Designing a minibinder against dynein axonemal light chain 1

The binder covers a face of dynein axonemal light chain 1 made of neighbouring beta strands and the loops beside them. This surface mixes exposed aromatic and aliphatic side chains with polar groups and a few positive charges. All structures and outcomes here are computed, with effects on binding inferred from models of the complex rather than measured.

Target sequence: MAKATTIKEALARWEEKTSQKPSEAREIKLYAQIPPIEKMDASLSTLSNCEKLSLSTNCIEKIANLNGLKNLRILSLGRNNIKNLNGLEAVGDTLEELWISYNFIEKLKGIHVMKKLKILYMSNNLVKDWAEFVKLAELPCLEDLVFVGNPLEEKHSAEGNWVEEATKRVPKLKKLDGTPVIKEDEEEDN

Starting binder sequence: MSITEKIEEMVREIARETGKPEEEIKELVQEVVEEFEDKFPRYTKDPDKMLLELLKKAFELLKKQ

Co-folded model of the target and the binder:
Amino acid sequence: MAKATTIKEALARWEEKTSQKPSEAREIKLYAQIPPIEKMDASLSTLSNCEKLSLSTNCIEKIANLNGLKNLRILSLGRNNIKNLNGLEAVGDTLEELWISYNFIEKLKGIHVMKKLKILYMSNNLVKDWAEFVKLAELPCLEDLVFVGNPLEEKHSAEGNWVEEATKRVPKLKKLDGTPVIKEDEEEDN
Amino acid sequence: MSITEKIEEMVREIARETGKPEEEIKELVQEVVEEFEDKFPRYTKDPDKMLLELLKKAFELLKKQ
Repeated sequence: MAKATTIKEALARWEEKTSQKPSEAREIKLYAQIPPIEKMDASLSTLSNCEKLSLSTNCIEKIANLNGLKNLRILSLGRNNIKNLNGLEAVGDTLEELWISYNFIEKLKGIHVMKKLKILYMSNNLVKDWAEFVKLAELPCLEDLVFVGNPLEEKHSAEGNWVEEATKRVPKLKKLDGTPVIKEDEEEDN
Repeated sequence: MSITEKIEEMVREIARETGKPEEEIKELVQEVVEEFEDKFPRYTKDPDKMLLELLKKAFELLKKQ
């Protein structure tokens, strides 16, 4: 823990490897730092041109310091230790894809701030209630959801009704867990 | 043991076995993770196991140098 890689150190290594300045880069990959990153510190705020940021496979617990990423479209936080969505509001007006699978998320409070989110990969989290799931219907642009591996999904898949019950509650979905969702107007009469 | 702890242990072991600097092994890990992130289905039940298998394969190739 005292030896965790800081965002500043990870960016310095990334800059040395890629010969790109982080403040000018459109895509920054900080996957699987060794030792892992534990904190999203203020060094992130310098990434004003970044459109895609990956912090997957680290030990991050809290989402923070995204308010400088005014162009961020894709954020990968998979395989971390994240317990809630606090901190995402800073990119709610721009973010189109969120990859946050394999965390410890139980509640979707705050998800409604994602005005442009089209793709949400959140497999293998800890969401167990329909009351949380229905909050996804508040996302105006959501089309592609991966939710497999949450307790809610596991229960209803065992009952044989997961897809049916999920698509009833979030009817705008076009894809669920990798499978296209059949919509009423997909009948072909031409 | 977490996926990150397993990766750290593998880096130390491979560096010792090959005599290569740990930084070179870490760079290979980064390459494998990048490829995994690009190609891995987001809905598999055990991505940590898949990532570790990919790392083991990459390290076997490295040992042949």

The 65-residue binder starts with helix 1 against the target loops bearing Pro36 and Cys59. Helix 2 runs past target Ile34, Tyr31 and Arg79, and the following loop and the start of helix 3 reach target Trp99, Tyr102 and Tyr121. Edits always name binder residues, and each candidate is built on and compared with the best design so far.

1. With V29S+E34Y+D48E, the modelled interface deteriorates sharply. In the starting helix 2, Val29 rests on target Ile34 and Glu34 forms a salt bridge with target Lys29. Serine is less hydrophobic and tyrosine lacks the charge, so either loss could matter, but the candidate has no reliable pose to inspect.

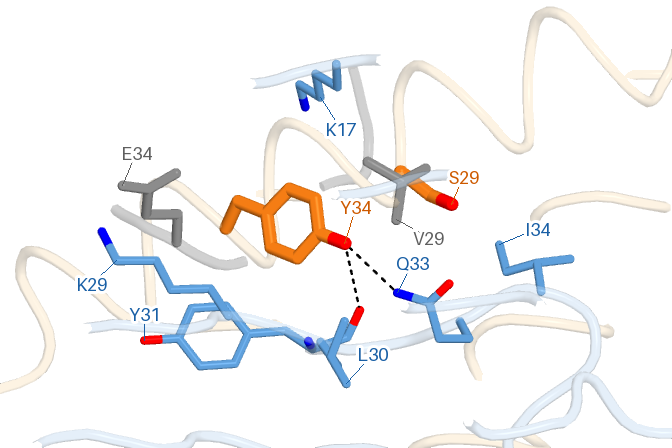
E34Y and V29S near target Lys29, Tyr31 and Ile34, with old side chains gray, new ones orange and target residues blue. Only one of the repeated predictions is pictured each time, with dashes for its possible hydrogen bonds; only those that persist from model to model count as bonds in the text.

2. T4V+F40Q+D48N improves the modelled interface and becomes the best design so far. In helix 1, Val4 keeps threonine's contacts with target Pro36, Thr57, Asn58 and Cys59, using a similar shape without the hydroxyl. Loop position 40 has no consistent contact before or after. In helix 3, Asn48 lies against target Arg79 and Tyr102, where aspartate only grazed the arginine. Binder Ile3 also gains contact with that arginine as Phe36 loses it. No single edit can take the credit.

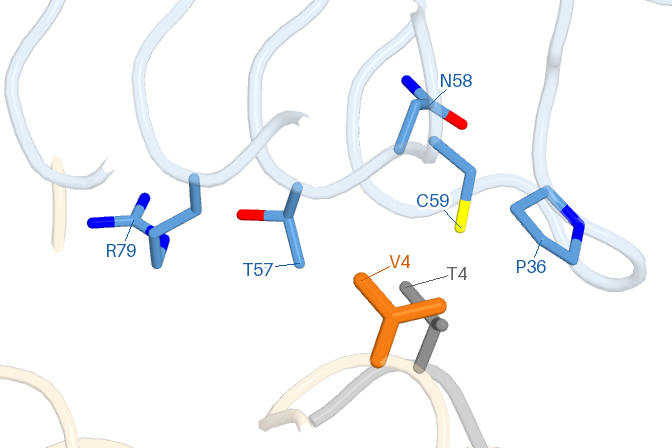
T4V beside target Pro36, Thr57, Asn58 and Cys59.

3. I3A+V29T+Q30M makes the modelled interface deteriorate severely. Binder Ile3 had leaned on target Arg79 and Val29 on target Ile34, while Gln30 skimmed the surface around target Ala32. Shortening one hydrophobic side chain and making another polar may weaken the packing, though the new pose is too uncertain to tell.

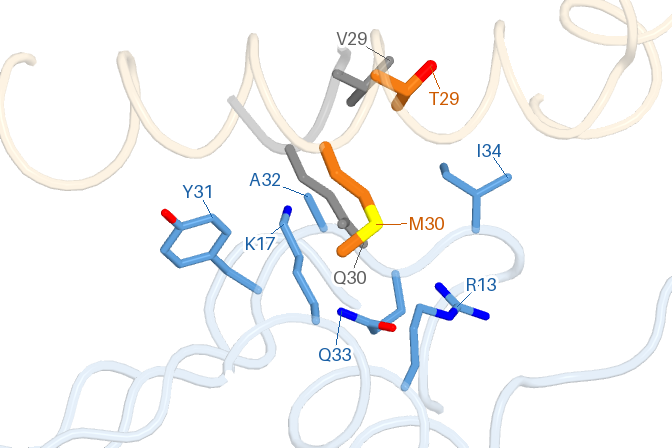
Q30M and V29T near target Tyr31, Ala32 and Ile34.

4. Under E8S+R42F+L51E, the modelled interface deteriorates. Ser8 in helix 1 loses glutamate's contact with target Pro36, and Glu51 in helix 3 loses leucine's light touch on target Arg79. In the loop, Phe42 trades a hydrogen bond to target Tyr121 for broader packing that includes Val146 and Gly178. Although the loop gains other contacts too, binder Asn48 leaves target Arg79 and Tyr102, and the losses may outweigh the gains.

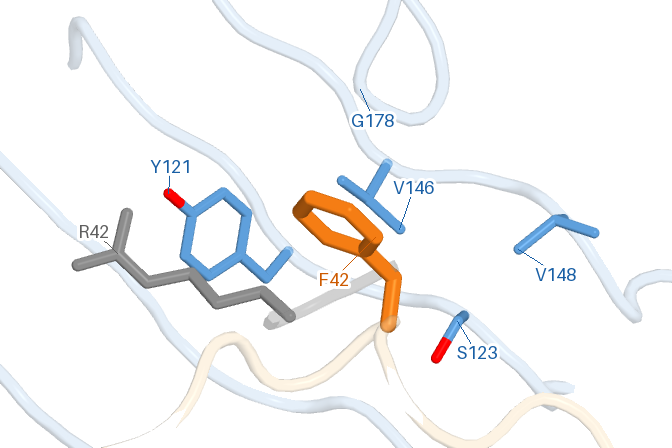
R42F near target Tyr121, Val146 and Gly178, with the old binder overlaid on the new pose.

5. P47G alone improves the modelled interface greatly and is carried forward in the best design so far. At the start of helix 3, proline's ring had rested on target Tyr102. Glycine instead hydrogen-bonds to that residue through its backbone, which has the NH group that proline lacks. Binder Lys45 gains a backbone hydrogen bond to target Tyr102 and contact with Val148, while binder Arg42 reaches target Trp99. Removing the ring probably lets the whole loop settle against the target.

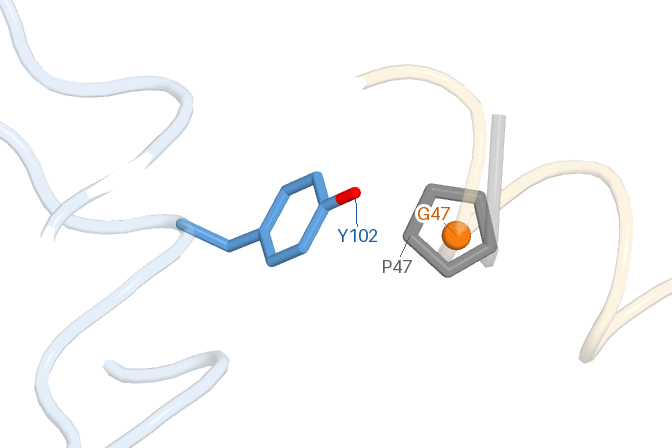
P47G beside target Tyr102.

6. E27D leaves the modelled interface essentially unchanged and is not kept. The glutamate in helix 2 had no regular partner, whereas aspartate forms a salt bridge with target Lys17. An exposed ion pair at the rim may gain little over contact with water.

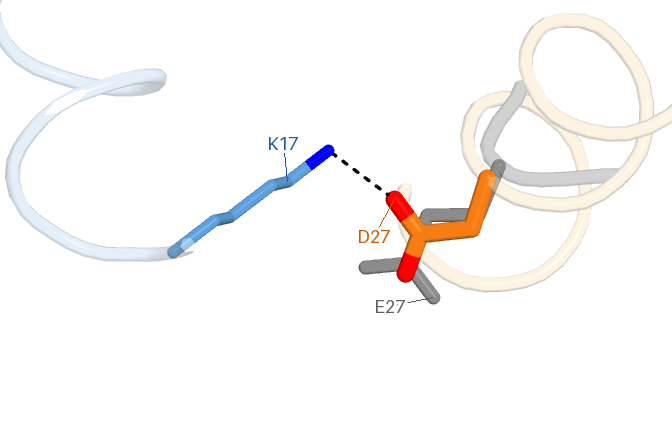
E27D beside target Lys17.

7. The modelled interface deteriorates markedly with Y43F+G47P+N48E. Loop residue Phe43 keeps target Asp177 and Gly178 but loses Val146, and Glu48 keeps target Tyr102 but loses Arg79. Restoring proline removes the backbone hydrogen bonds from binder positions 45 and 47 to target Tyr102. Since this reverses the edit isolated in candidate 5, proline is a likely contributor.

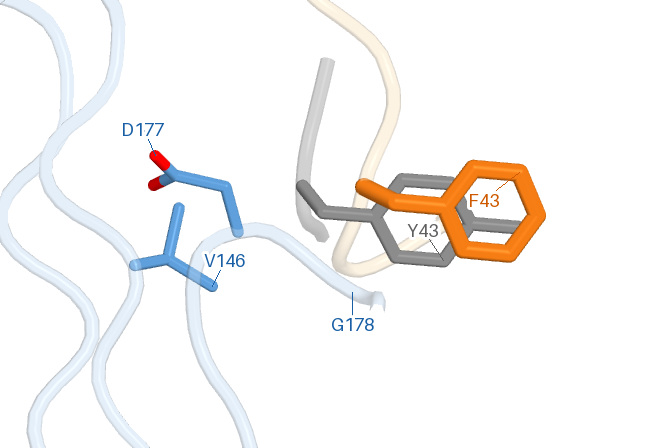
Y43F near target Val146, Asp177 and Gly178.

8. R42S makes no appreciable difference to the modelled interface, so arginine stays. Its packing against target Trp99 and Tyr121 gives way to a backbone hydrogen bond with target Ser123, and binder Tyr43 picks up the Tyr121 contact. The loop seems able to compensate for losing the long side chain.

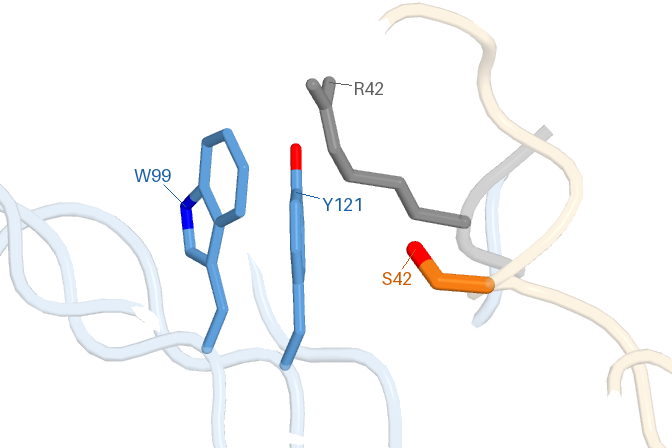
R42S near target Trp99 and Tyr121.

9. With V4Q+E34M+G47L, the modelled interface deteriorates. Gln4 gains hydrogen bonds to the backbone of target Asn58 and Arg79 but loses Thr57. Met34 packs against target Lys29 and Tyr31 without glutamate's salt bridge to the first or hydrogen bond to the second, a plausible cost. Leu47 both touches target Tyr102 and keeps the backbone bond, so that interaction does not require glycine.

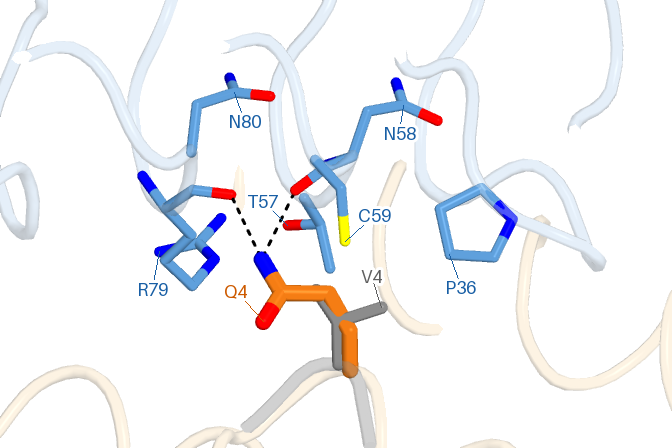
V4Q among target Pro36, Thr57, Asn58, Cys59 and Arg79.

10. V4H+Q30D+Y43V causes a large deterioration in the modelled interface. His4 hydrogen-bonds to the backbone of target Asn58, but it and binder Glu8 both lose target Pro36. Asp30 exchanges glutamine's packing and hydrogen bond to the backbone of target Ala32 for a salt bridge with Lys17. Val43 keeps tyrosine's partners with a smaller side chain. Binder Glu27 also pairs with target Lys17, but as in candidate 6, that lysine seems to offer little.

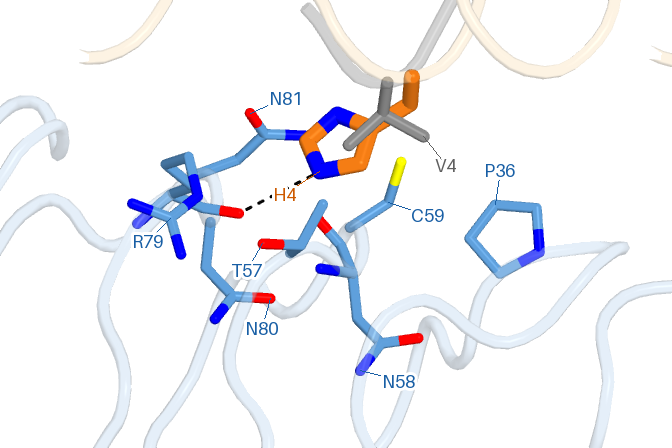
V4H near target Pro36, Thr57, Asn58 and Cys59.

11. K26M+V29I+N48H makes the modelled interface deteriorate. In helix 2, Met26 still touches target Ile34 but cannot make lysine's hydrogen bond to its backbone. The larger Ile29 only brushes that residue, suggesting a poorer fit than valine. His48 retains asparagine's partners, while binder Arg42 loses target Trp99.

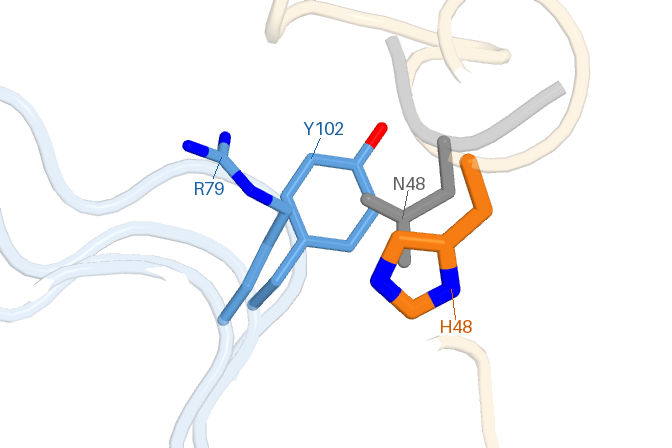
N48H beside target Arg79 and Tyr102.

12. For V33F+E37M+L51Y, the modelled interface deteriorates steeply. In helix 2, Phe33 keeps target Tyr31 but shifts from Ala32 to Ser56 and Thr57. Met37 touches target Trp99, giving up glutamate's hydrogen bonds to Ser56 and Ser76 and its salt bridge with Arg79. Tyr51 loses leucine's contact with that arginine, although binder Asn48 now hydrogen-bonds to it. Loss of the glutamate's polar network is a likely cause, but is not isolated.

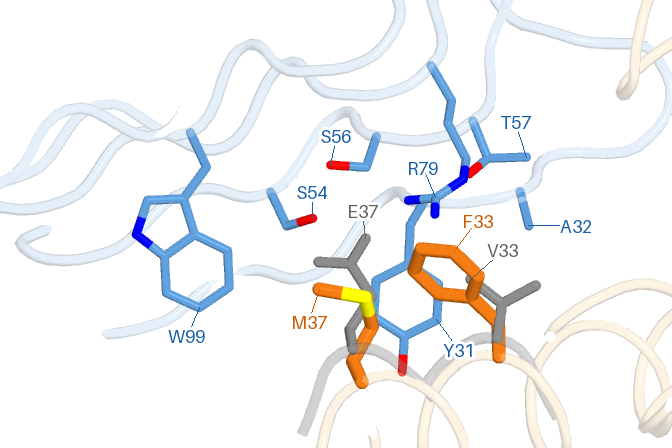
V33F and E37M near target Tyr31, Ser56, Arg79 and Trp99.

13. E8M+K26L+R42Y brings a large deterioration of the modelled interface. Position 8 moves from target Pro36 to Ile34, and Leu26 packs against target Ile34 without lysine's hydrogen bond. Tyr42 keeps target Trp99 and Tyr121 and adds Ser101 and Tyr102. The missing bond may contribute, but the contacts do not explain the size of the decline.

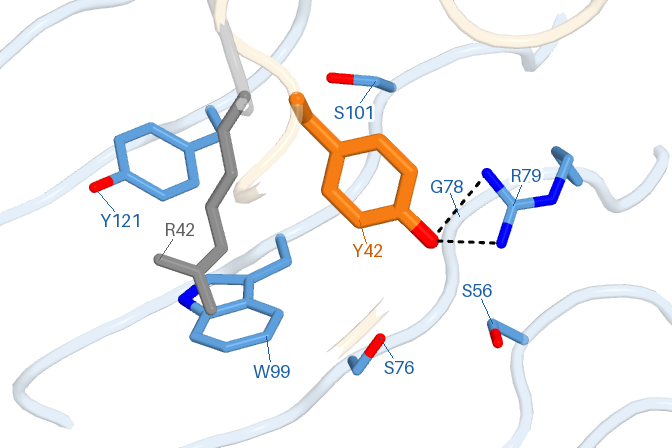
R42Y near target Trp99, Ser101 and Tyr121.

14. The modelled interface deteriorates strongly with E8R+K26M+E34L. Arg8 still touches target Pro36, and Met26 and Leu34 stay near their former partners. However, the polar links to target Ile34, Lys29 and Tyr31 disappear, as does the backbone bond from binder Lys45 to target Tyr102. Nonpolar packing appears to be a poor replacement for these bonds.

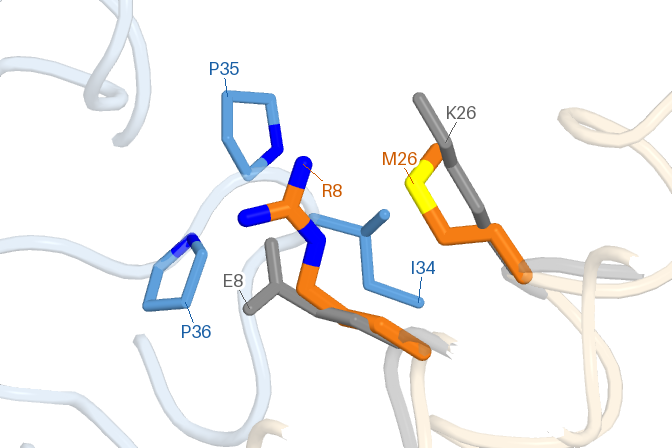
E8R and K26M near target Ile34, Pro35 and Pro36.

15. E34H+F36L+K45Y also makes the modelled interface deteriorate. His34 hydrogen-bonds to target Lys29 and Tyr31 but lacks the salt bridge, and Leu36 in helix 2 loses a faint contact with target Arg79. In the loop, Tyr45 keeps the backbone bond to target Tyr102 and gains a hydrogen bond to Glu154, but loses Asn124 and Val148. Either the lost charge pairing or the altered loop could be responsible.

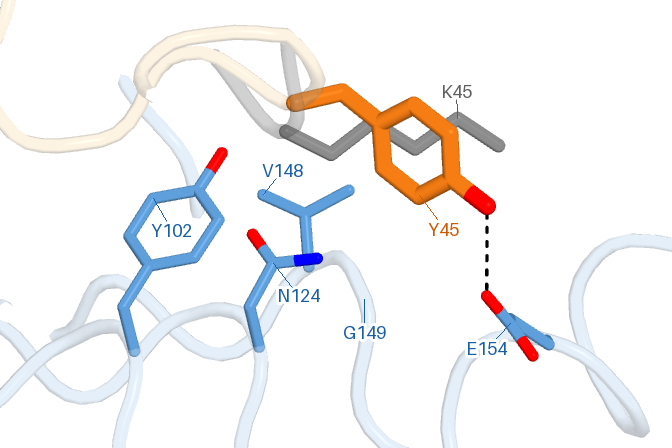
K45Y near target Tyr102, Asn124, Val148 and Glu154.

16. With V4D+Y43F+G47E, the modelled interface deteriorates heavily. Of valine's target partners, Asp4 keeps only Cys59, perhaps because a charged group suits that site poorly. Phe43 keeps target Val146 but loses Asp177 and Gly178. Glu47 retains the backbone bond to target Tyr102 and adds a salt bridge with Arg79, which apparently cannot make up for the lost packing.

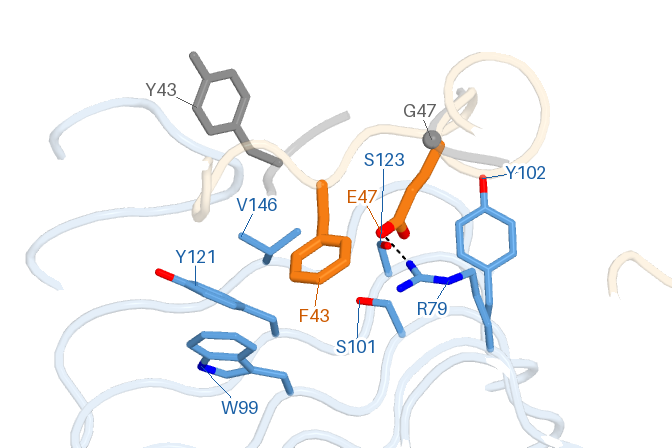
Y43F and G47E near target Arg79, Tyr102 and Val146.

17. Q30T+E34T+R42A leads to a deterioration of the modelled interface. Thr30 loses the hydrogen bond to the backbone of target Ala32, and Thr34 keeps only its packing on target Tyr31. Ala42 keeps target Tyr121 but loses Trp99. Binder Asp38 takes over the salt bridge with target Lys29 and binder Pro41 reaches both aromatic rings, while binder Tyr43 loses target Gly178. Since position 42 tolerated serine, the shortened helix 2 side chains are the likelier cause.

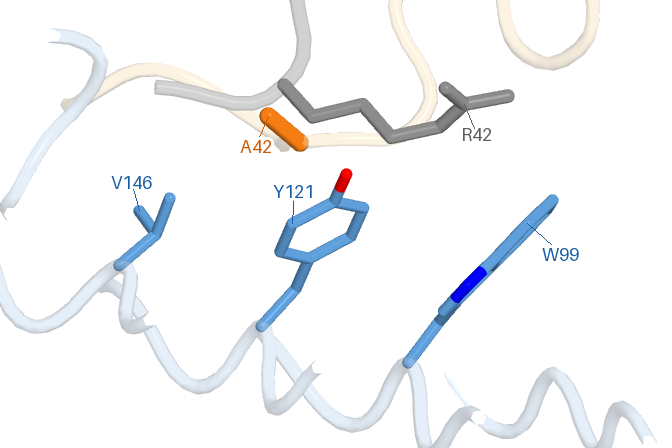
R42A near target Trp99, Tyr121 and Val146.

The best design overall is candidate 5, which carries T4V+F40Q+P47G+D48N. Its modelled interface is confidently predicted and much improved over the start.

Final binder sequence: MSIVEKIEEMVREIARETGKPEEEIKELVQEVVEEFEDKQPRYTKDGNKMLLELLKKAFELLKKQ

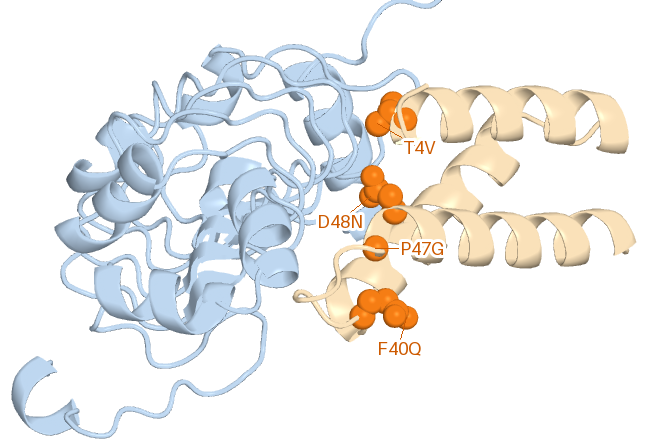
The final complex, with the target pale blue, the binder pale orange and side chains that differ from the start as orange spheres.

The clearest preference in the predictions is for a binder loop whose backbone can hydrogen-bond to target Tyr102, through positions 44, 45 and 47. They favor glycine over proline at 47. Leucine and glutamate also make the bond there, but appear only in poorer candidates with other edits. Position 42 tolerates either arginine or serine.

The remaining preferences are less certain because they rest on combined edits. The models favor compact hydrophobic residues at binder positions 4, 29 and 33, with valine facing target Pro36, Ile34 and Tyr31 respectively. They favor Lys26 and Gln30 for hydrogen bonds to the target backbone, Glu34 for target Lys29 and Tyr31, and Glu37 for target Ser56, Ser76 and Arg79. Binder Ile3, Asn48 and Leu51 surround that arginine, and binder Tyr43 covers target Val146, Asp177 and Gly178. On these predictions, avoid swapping the polar anchors of helix 2 for nonpolar side chains, enlarging the valines or making them polar, and giving up existing contacts for a salt bridge with target Lys17.